Interviewer: The target is a type II toxin-antitoxin system RelE/ParE family toxin from Flavobacteriaceae.

Target sequence: MEYQIQVAKEAEKDLSIAICHYKISGLEREFIEDFLYQISYLKSNPHLFQIRYRNVRKLHFNVFNYSIHYLIKGNIVYILRILSHRQEYLNKPNALKK

Starting nanobody, numbered sequentially: QVQLQESGGGLVQPGGSLRLSCSASGSNSTFPIMGWYRQALGKQRELVANITKTGYTDYIDSVKGRFTISRDNAKNMVYLQMNSLKPEDTAVYFCNADTFDYRDLENSNEYWGQGTQVTVSS

The predicted pose of the binder on its target:
Amino acid sequence: MEYQIQVAKEAEKDLSIAICHYKISGLEREFIEDFLYQISYLKSNPHLFQIRYRNVRKLHFNVFNYSIHYLIKGNIVYILRILSHRQEYLNKPNALKK
Amino acid sequence: QVQLQESGGGLVQPGGSLRLSCSASGSNSTFPIMGWYRQALGKQRELVANITKTGYTDYIDSVKGRFTISRDNAKNMVYLQMNSLKPEDTAVYFCNADTFDYRDLENSNEYWGQGTQVTVSS
């Protein structure tokens, strides 16, 4: 059974920023391919990766130092953010950094 | 039918400034990413600067601090302010617009202008 994917507005913005960045070094195609691979994986296996912070799960890219932050409701996977490791650190509340 | 038209190129002495403009017509939507590329004689075209529709910008290292990309989404315009110009900045500069959509890569396209010559020479 396949899950439906919904990409939040903030995640679409994250993706655009990443593509804009990787166009500078000519790696935007590889970045997009890594993203689409992870999306395909989440359609079938969204429960295998858990980080228990307010029900948000995290799935790392294969090649790039990025992760998809998502949650599952019913048969829908909601893609919340697409962040690099540096962006994850800067966006965490201080209490959670400990 | 998307058409891009550059303007603002010319001949300038080292240390001078130029402002490039690009108008986009034939699209009802704001482009997700727009940018400026350049191609020097005998070299491959390289991205110089780009900008998202929400205002995120990035640049190659050799122009950081000297060049500033900006856009006006309402007018479908993108600009490149080039300061402290050097002979190595001499190239044809091309405007680029990307309709990238991860949900429909088959219909995603890049569009290019005809280019405007920038020459930095004493």

Designer: Every structure and every effect on binding here comes from computation, not experiment.

Interviewer: In the first trial, is binding predicted to survive I33E+Y102L intact?

Designer: No, it weakens sharply, and no reliable pose emerges. In the template, our best design so far, CDR1's I33 rests against target I19, C20 and K23. CDR3's Y102 touches target V7, L15 and F35 and hydrogen-bonds to E12. Glutamate puts charge on a largely nonpolar patch and leucine cannot make that bond, so either could be responsible.

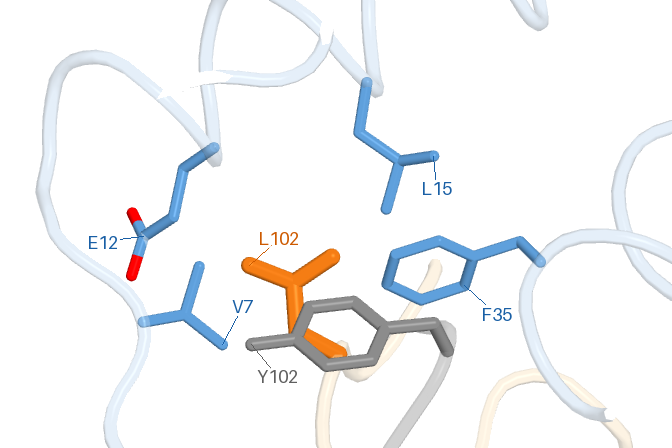
Y102L near target V7, E12, L15 and F35, with the old side chain gray, the new orange and the target blue. Throughout, dashed lines are the polar contacts of just the one model drawn; the discussion ignores those that don't recur across predictions.

Interviewer: Rate T30K+T52L+T99N: is it expected to help, hurt or be neutral?

Designer: It hurts badly, leaving no dependable pose. Binder T30 and T99 have no steady target contacts, whereas CDR2's T52 sits against target S16 and C20. Leucine may crowd that helix, though the other mutations could disturb their loops.

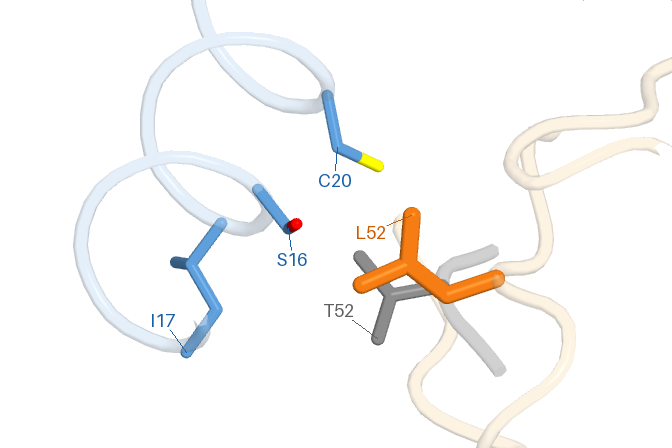
T52L beside target S16, I17 and C20.

Interviewer: Good or bad for predicted binding: R103I+L105F?

Designer: Bad. In CDR3, isoleucine trades R103's salt bridge with target E12 for a graze of I5. Phenylalanine presses on target I32 and L36, which L105 only brushed, but binder Y102 loses target F35. The added packing apparently cannot cover the losses.

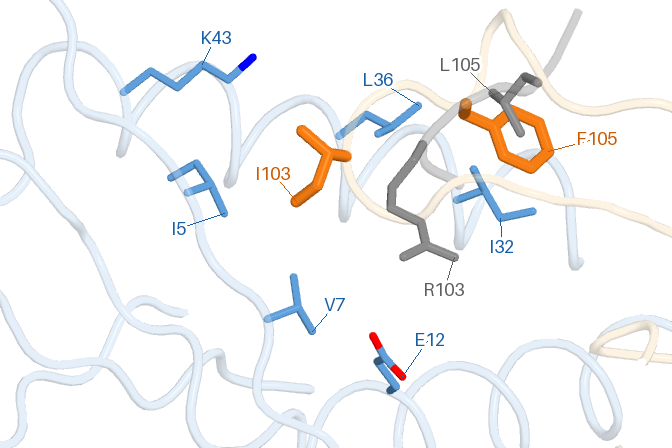
R103I+L105F with target I5, V7, E12, I32, L36 and K43.

Interviewer: With T52L+N109Q, would you predict a stronger or weaker binder?

Designer: Much weaker, with no trustworthy pose. Binder N109 has no steady contact to lose. T52L now figures in two such results, which suggests little room against target S16 and C20, although it is never tried alone.

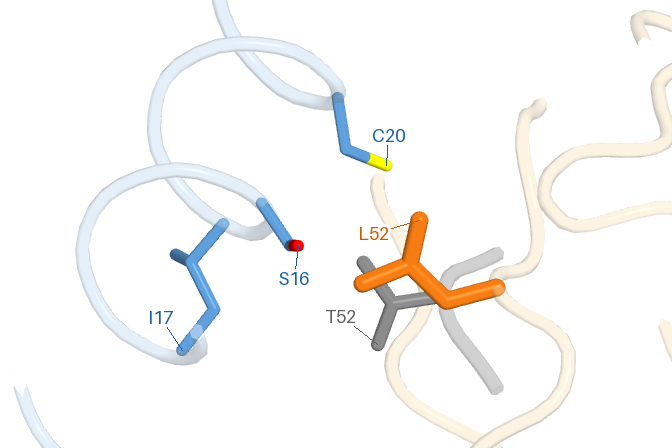
T52L near target S16, I17 and C20.

Interviewer: Does modelled binding survive D58P+D98T+R103Y intact?

Designer: Yes, about unchanged, and the template stays. CDR2's proline gives up D58's hydrogen bond to target H21 but touches C20 and I24. CDR3 loses its D98 and R103 salt bridges to target K23 and E12, while Y103 lies against target Q6 and V7, bonding to V7's backbone. Binder Y56 and Y102 gain hydrogen bonds and N50 loses one, so the exchanges seem to cancel.

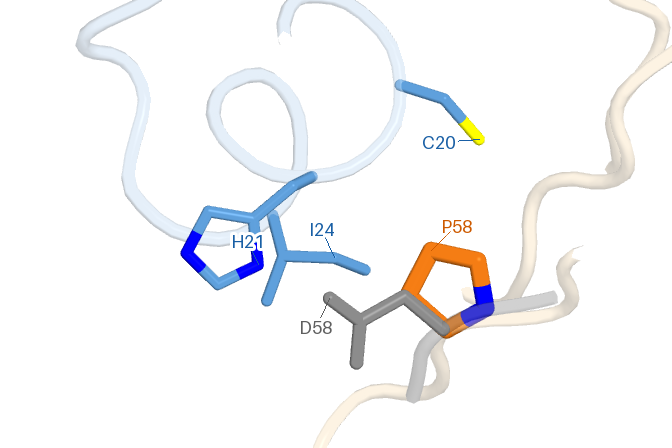
D58P with target C20, H21 and I24.

Interviewer: How do the predictions rate T54Q+D98Y+Y102W?

Designer: It helps, and this becomes the template. CDR2's Q54 keeps threonine's contact with target K13, while Y98 gives up the salt bridge and only skims target I19, K23 and I32. W102 covers target I5, Q6, V7 and E12 in place of V7, L15 and F35, still hydrogen-bonding to E12. Its larger ring, with an NH donor, plausibly suits this spot, but the three mutations share the credit.

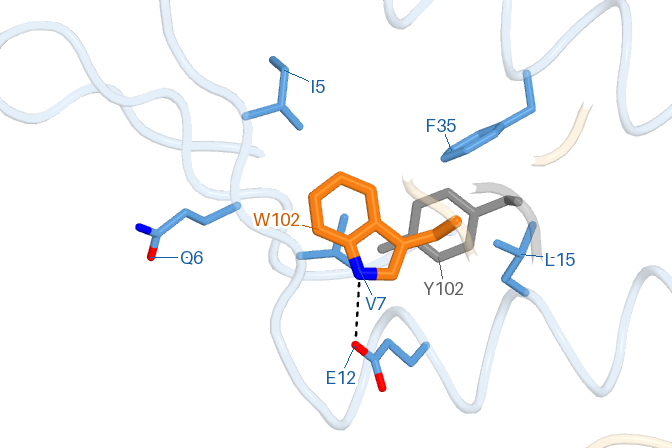
Y102W with target I5, Q6, V7, E12, L15 and F35.

Interviewer: Is I33L+Y98D good or bad for computed binding?

Designer: Neither, so the template stands. Binder D98 restores the salt bridge to target K23, and L33 touches target C20 and K23 instead of I19 and C20. Binder W102 gains target L15 and F35, but its packing on E12 goes, as does binder Y56's on target H21. It looks like an even trade.

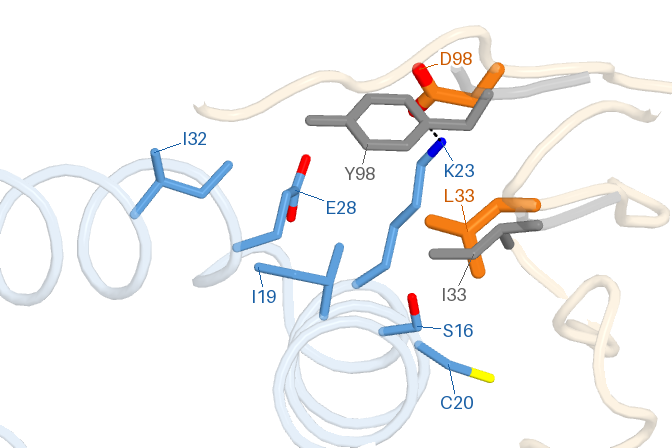
I33L+Y98D with target S16, I19, C20, K23, E28 and I32.

Interviewer: Would T52R+Q54T+W102Y give a stronger or weaker binder in the model?

Designer: Far weaker, without a credible pose. Two mutations restore starting residues that previously allowed a pose, so suspicion falls on T52R. A long, charged arginine probably fits poorly where threonine nestles against target S16, I17 and C20.

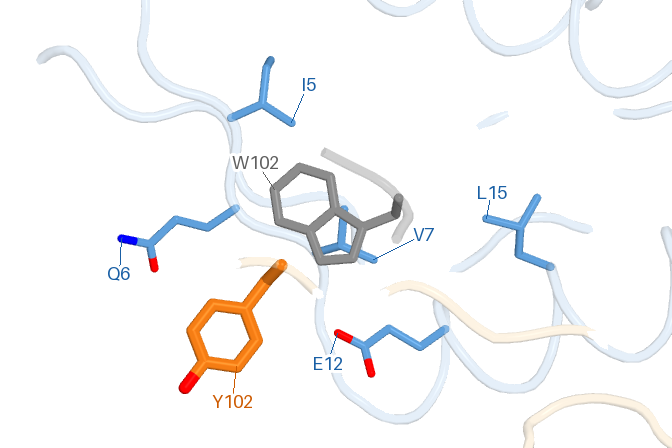
W102Y laid onto the template's pose, with target I5, Q6, V7, E12 and L15.

Interviewer: Is binding expected to survive Y56H+Y98K intact?

Designer: No, it drops steeply. In CDR2, histidine keeps target I17 and C20 but loses tyrosine's packing and hydrogen bond with H21. Binder K98 only grazes target K23, bringing like charges together. Either the shorter ring or repulsion could explain it.

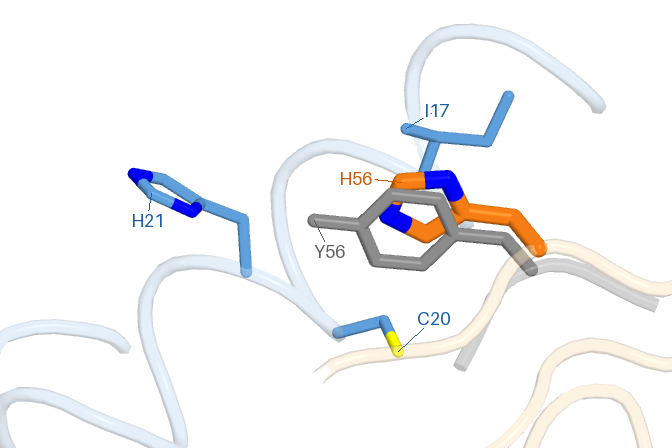
Y56H with target I17, C20 and H21.

Interviewer: Rate Y98D+F100V for predicted binding.

Designer: It helps, and both mutations enter the template. Binder D98 pairs with target K23 again. In CDR3, F100 leaned on target S16 and I19, whereas valine just brushes I19 and I32. Meanwhile binder W102 gains target L15 and F35, and R103 bridges to target E12. The smaller residue may let the loop settle, though the effect belongs to the pair.

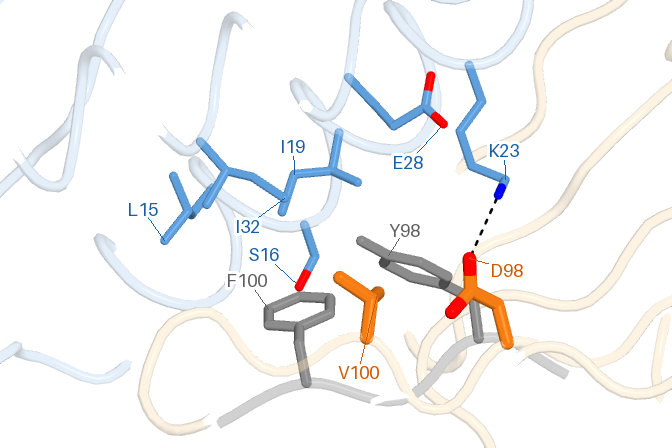
Y98D+F100V with target L15, S16, I19, K23, E28 and I32.

Interviewer: Good or bad in the predictions: I33L+L105M?

Designer: Good, and it is the new template. Binder L33 keeps only target C20, dropping I19 and K23, while M105 touches target I32 as leucine did. Binder N96 gains a hydrogen bond to target K23, and framework I60 loses target I24. That bond may contribute, but the contacts don't clearly explain the gain.

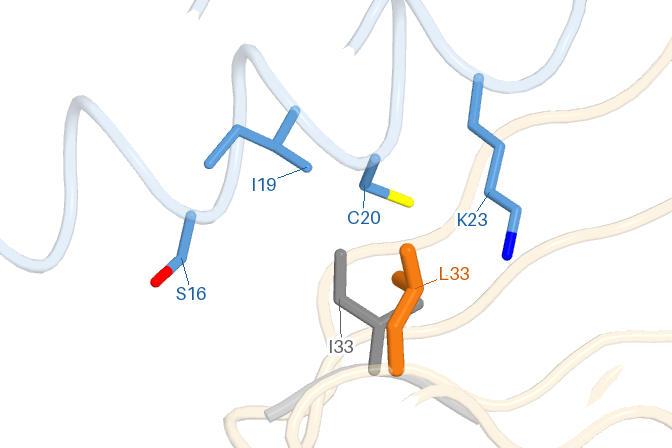
I33L with target S16, I19, C20 and K23.

Interviewer: With Y56S+W102Y, do you expect a stronger or weaker binder?

Designer: Much weaker, and the pose changes. Binder Y56 lay on target I17 and C20, while W102 spanned target V7, E12, L15, F35 and L36. Now serine hydrogen-bonds to target Q6, and Y102 lands on target A8, E10, L80 and R81. Shrinking both aromatics probably removes too much anchoring surface.

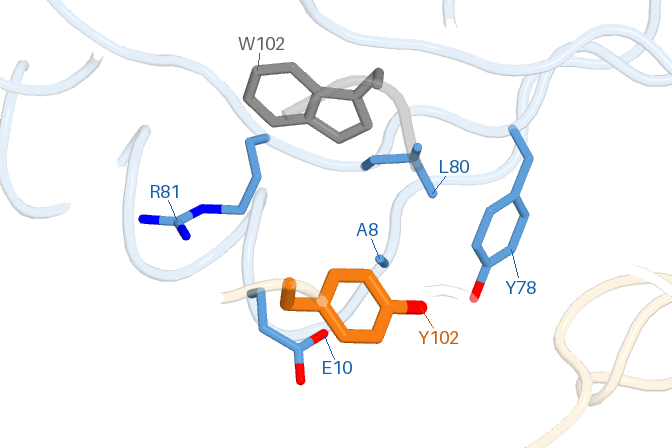
W102Y with the old binder laid onto the new pose, beside target A8, E10, Y78, L80 and R81.

Interviewer: Does predicted binding come through T57S+D98M intact?

Designer: No, it weakens greatly. CDR2's position 57 skims target C20 either way. Methionine cannot form D98's salt bridge, and binder N96 also loses its bond to target K23. This template may depend on those partners, although earlier designs tolerate an uncharged 98.

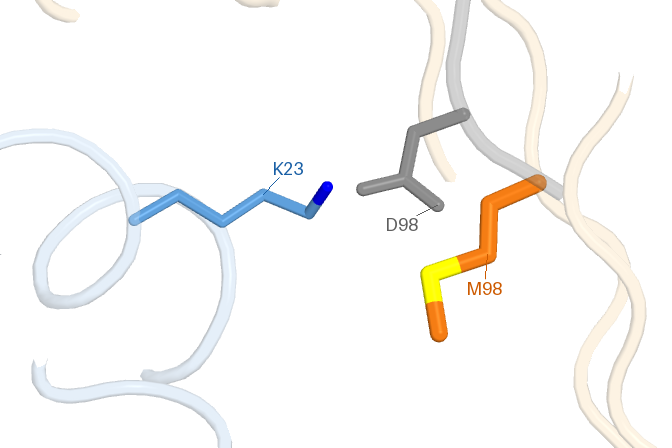
D98M beside target K23.

Interviewer: Is Y59P+W102F+M105I predicted to help, hurt or be neutral?

Designer: It hurts a lot. Binder F102 keeps target V7, L15 and F35 but loses L36 and E12, having no donor for the hydrogen bond. I105 still touches target I32. Proline removes Y59's faint contact with target I24 and may distort CDR2, since binder N50 loses its bond to target C20's backbone. Either lost bond could matter.

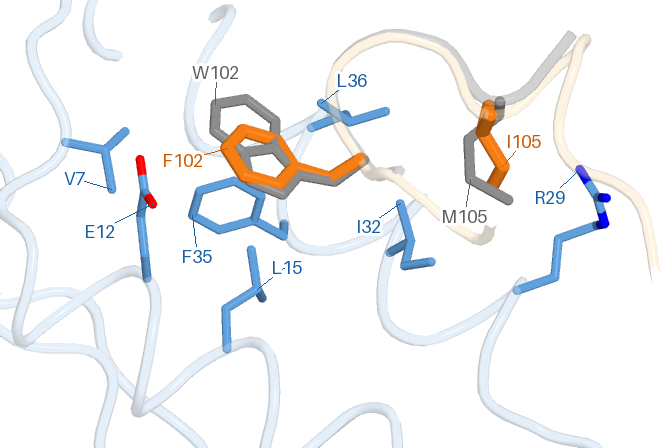
W102F+M105I with target V7, E12, L15, R29, I32, F35 and L36.

Interviewer: Is L33V+D98S good or bad for modelled binding?

Designer: Very bad. Binder V33 touches target K23 rather than C20, and S98 makes no steady contact. As with D98M, target K23 loses both the salt bridge and the bond from binder N96, which supports a role for that polar cluster.

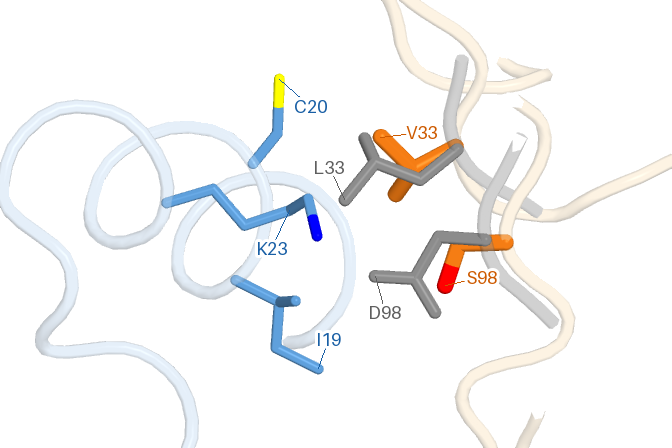
L33V+D98S with target I19, C20 and K23.

Interviewer: Would N50F+T57D make a stronger or weaker binder, as computed?

Designer: Weaker. In CDR2, phenylalanine reaches target K23 and I24 but cannot make N50's hydrogen bond to the C20 backbone. D57 grazes target C20 as threonine did. Binder Y56 slips off target C20 and V100 off target I19, suggesting that the bulky ring displaces its neighbors.

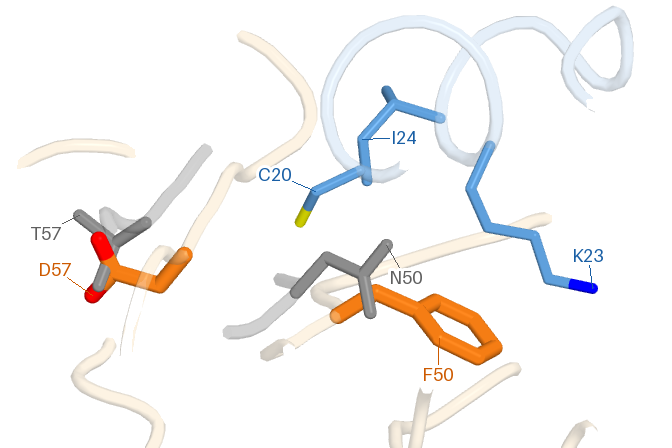
N50F+T57D with target C20, K23 and I24.

Interviewer: In the model, does binding survive N50D+T52V intact?

Designer: No, it falls sharply, and no reliable pose appears. Both mutations preserve size but change the chemistry facing target S16 and C20. Aspartate replaces N50's hydrogen-bond donor with a charge, and valine removes T52's hydroxyl. Shape alone seems insufficient at one or both positions.

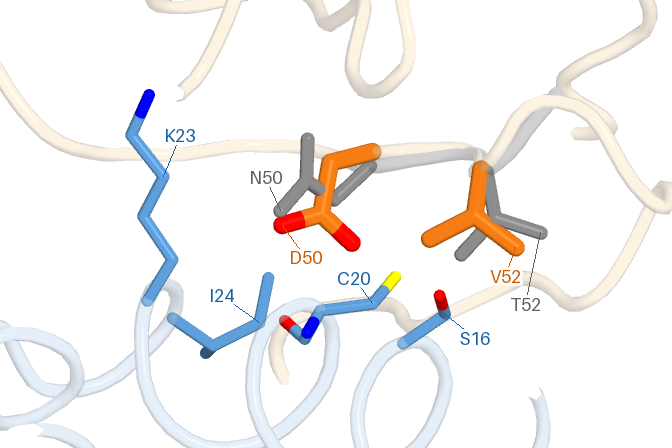
N50D+T52V laid onto the template's pose, with target S16, C20, K23 and I24.

Interviewer: Rate the predicted effect of N50E+D58I+R103K.

Designer: It hurts severely, again with no dependable pose. Glutamate cannot donate N50's bond to target C20, and isoleucine cannot make D58's to target H21. Lysine keeps the charge that pairs R103 with target E12. Positions 58 and 103 have tolerated changes before, so I suspect N50E most.

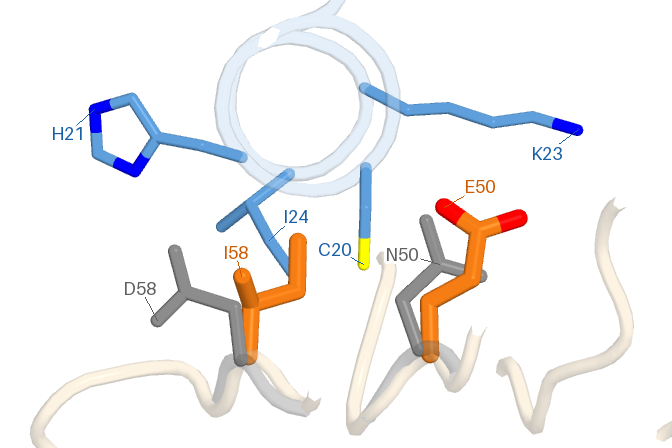
N50E+D58I laid onto the template's pose, with target C20, H21, K23 and I24.

Interviewer: Which design is best overall?

Designer: The template carrying I33L+T54Q+F100V+Y102W+L105M. Its modelled interface is confident, and it is predicted to bind far better than the start.

Its sequence is: QVQLQESGGGLVQPGGSLRLSCSASGSNSTFPLMGWYRQALGKQRELVANITKQGYTDYIDSVKGRFTISRDNAKNMVYLQMNSLKPEDTAVYFCNADTVDWRDMENSNEYWGQGTQVTVSS

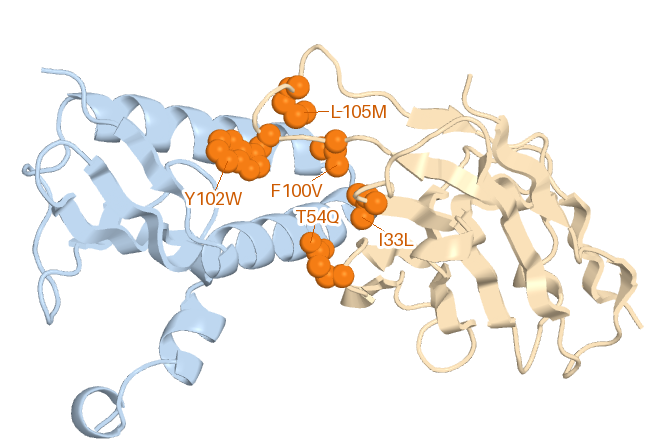
The final complex, target pale blue and binder pale orange, with side chains that differ from the start as orange spheres.

Interviewer: What does this target want from a binder?

Designer: The predictions favor close cover of the target helix from E12 to I24, though every mutation comes in combination. Against that helix, they favor the binder's small, neutral, polar N50 and T52, aromatic Y56, and nonpolar L33, V100 and framework L47. Binder D58 hydrogen-bonds to target H21 but appears replaceable.

They also favor a large aromatic with a hydrogen-bond donor at binder 102, with tryptophan reaching target V7, E12, L15, F35 and L36, and a nonpolar 105 against target I32. Complementary charges complete the interface: binder R103 for target E12, and binder D98 and E110, supported by N96, for target K23.

The predictions argue against bulk or charge at binder 50 and 52, acid at 33, positive charge at 98, and smaller side chains at 56 and 102.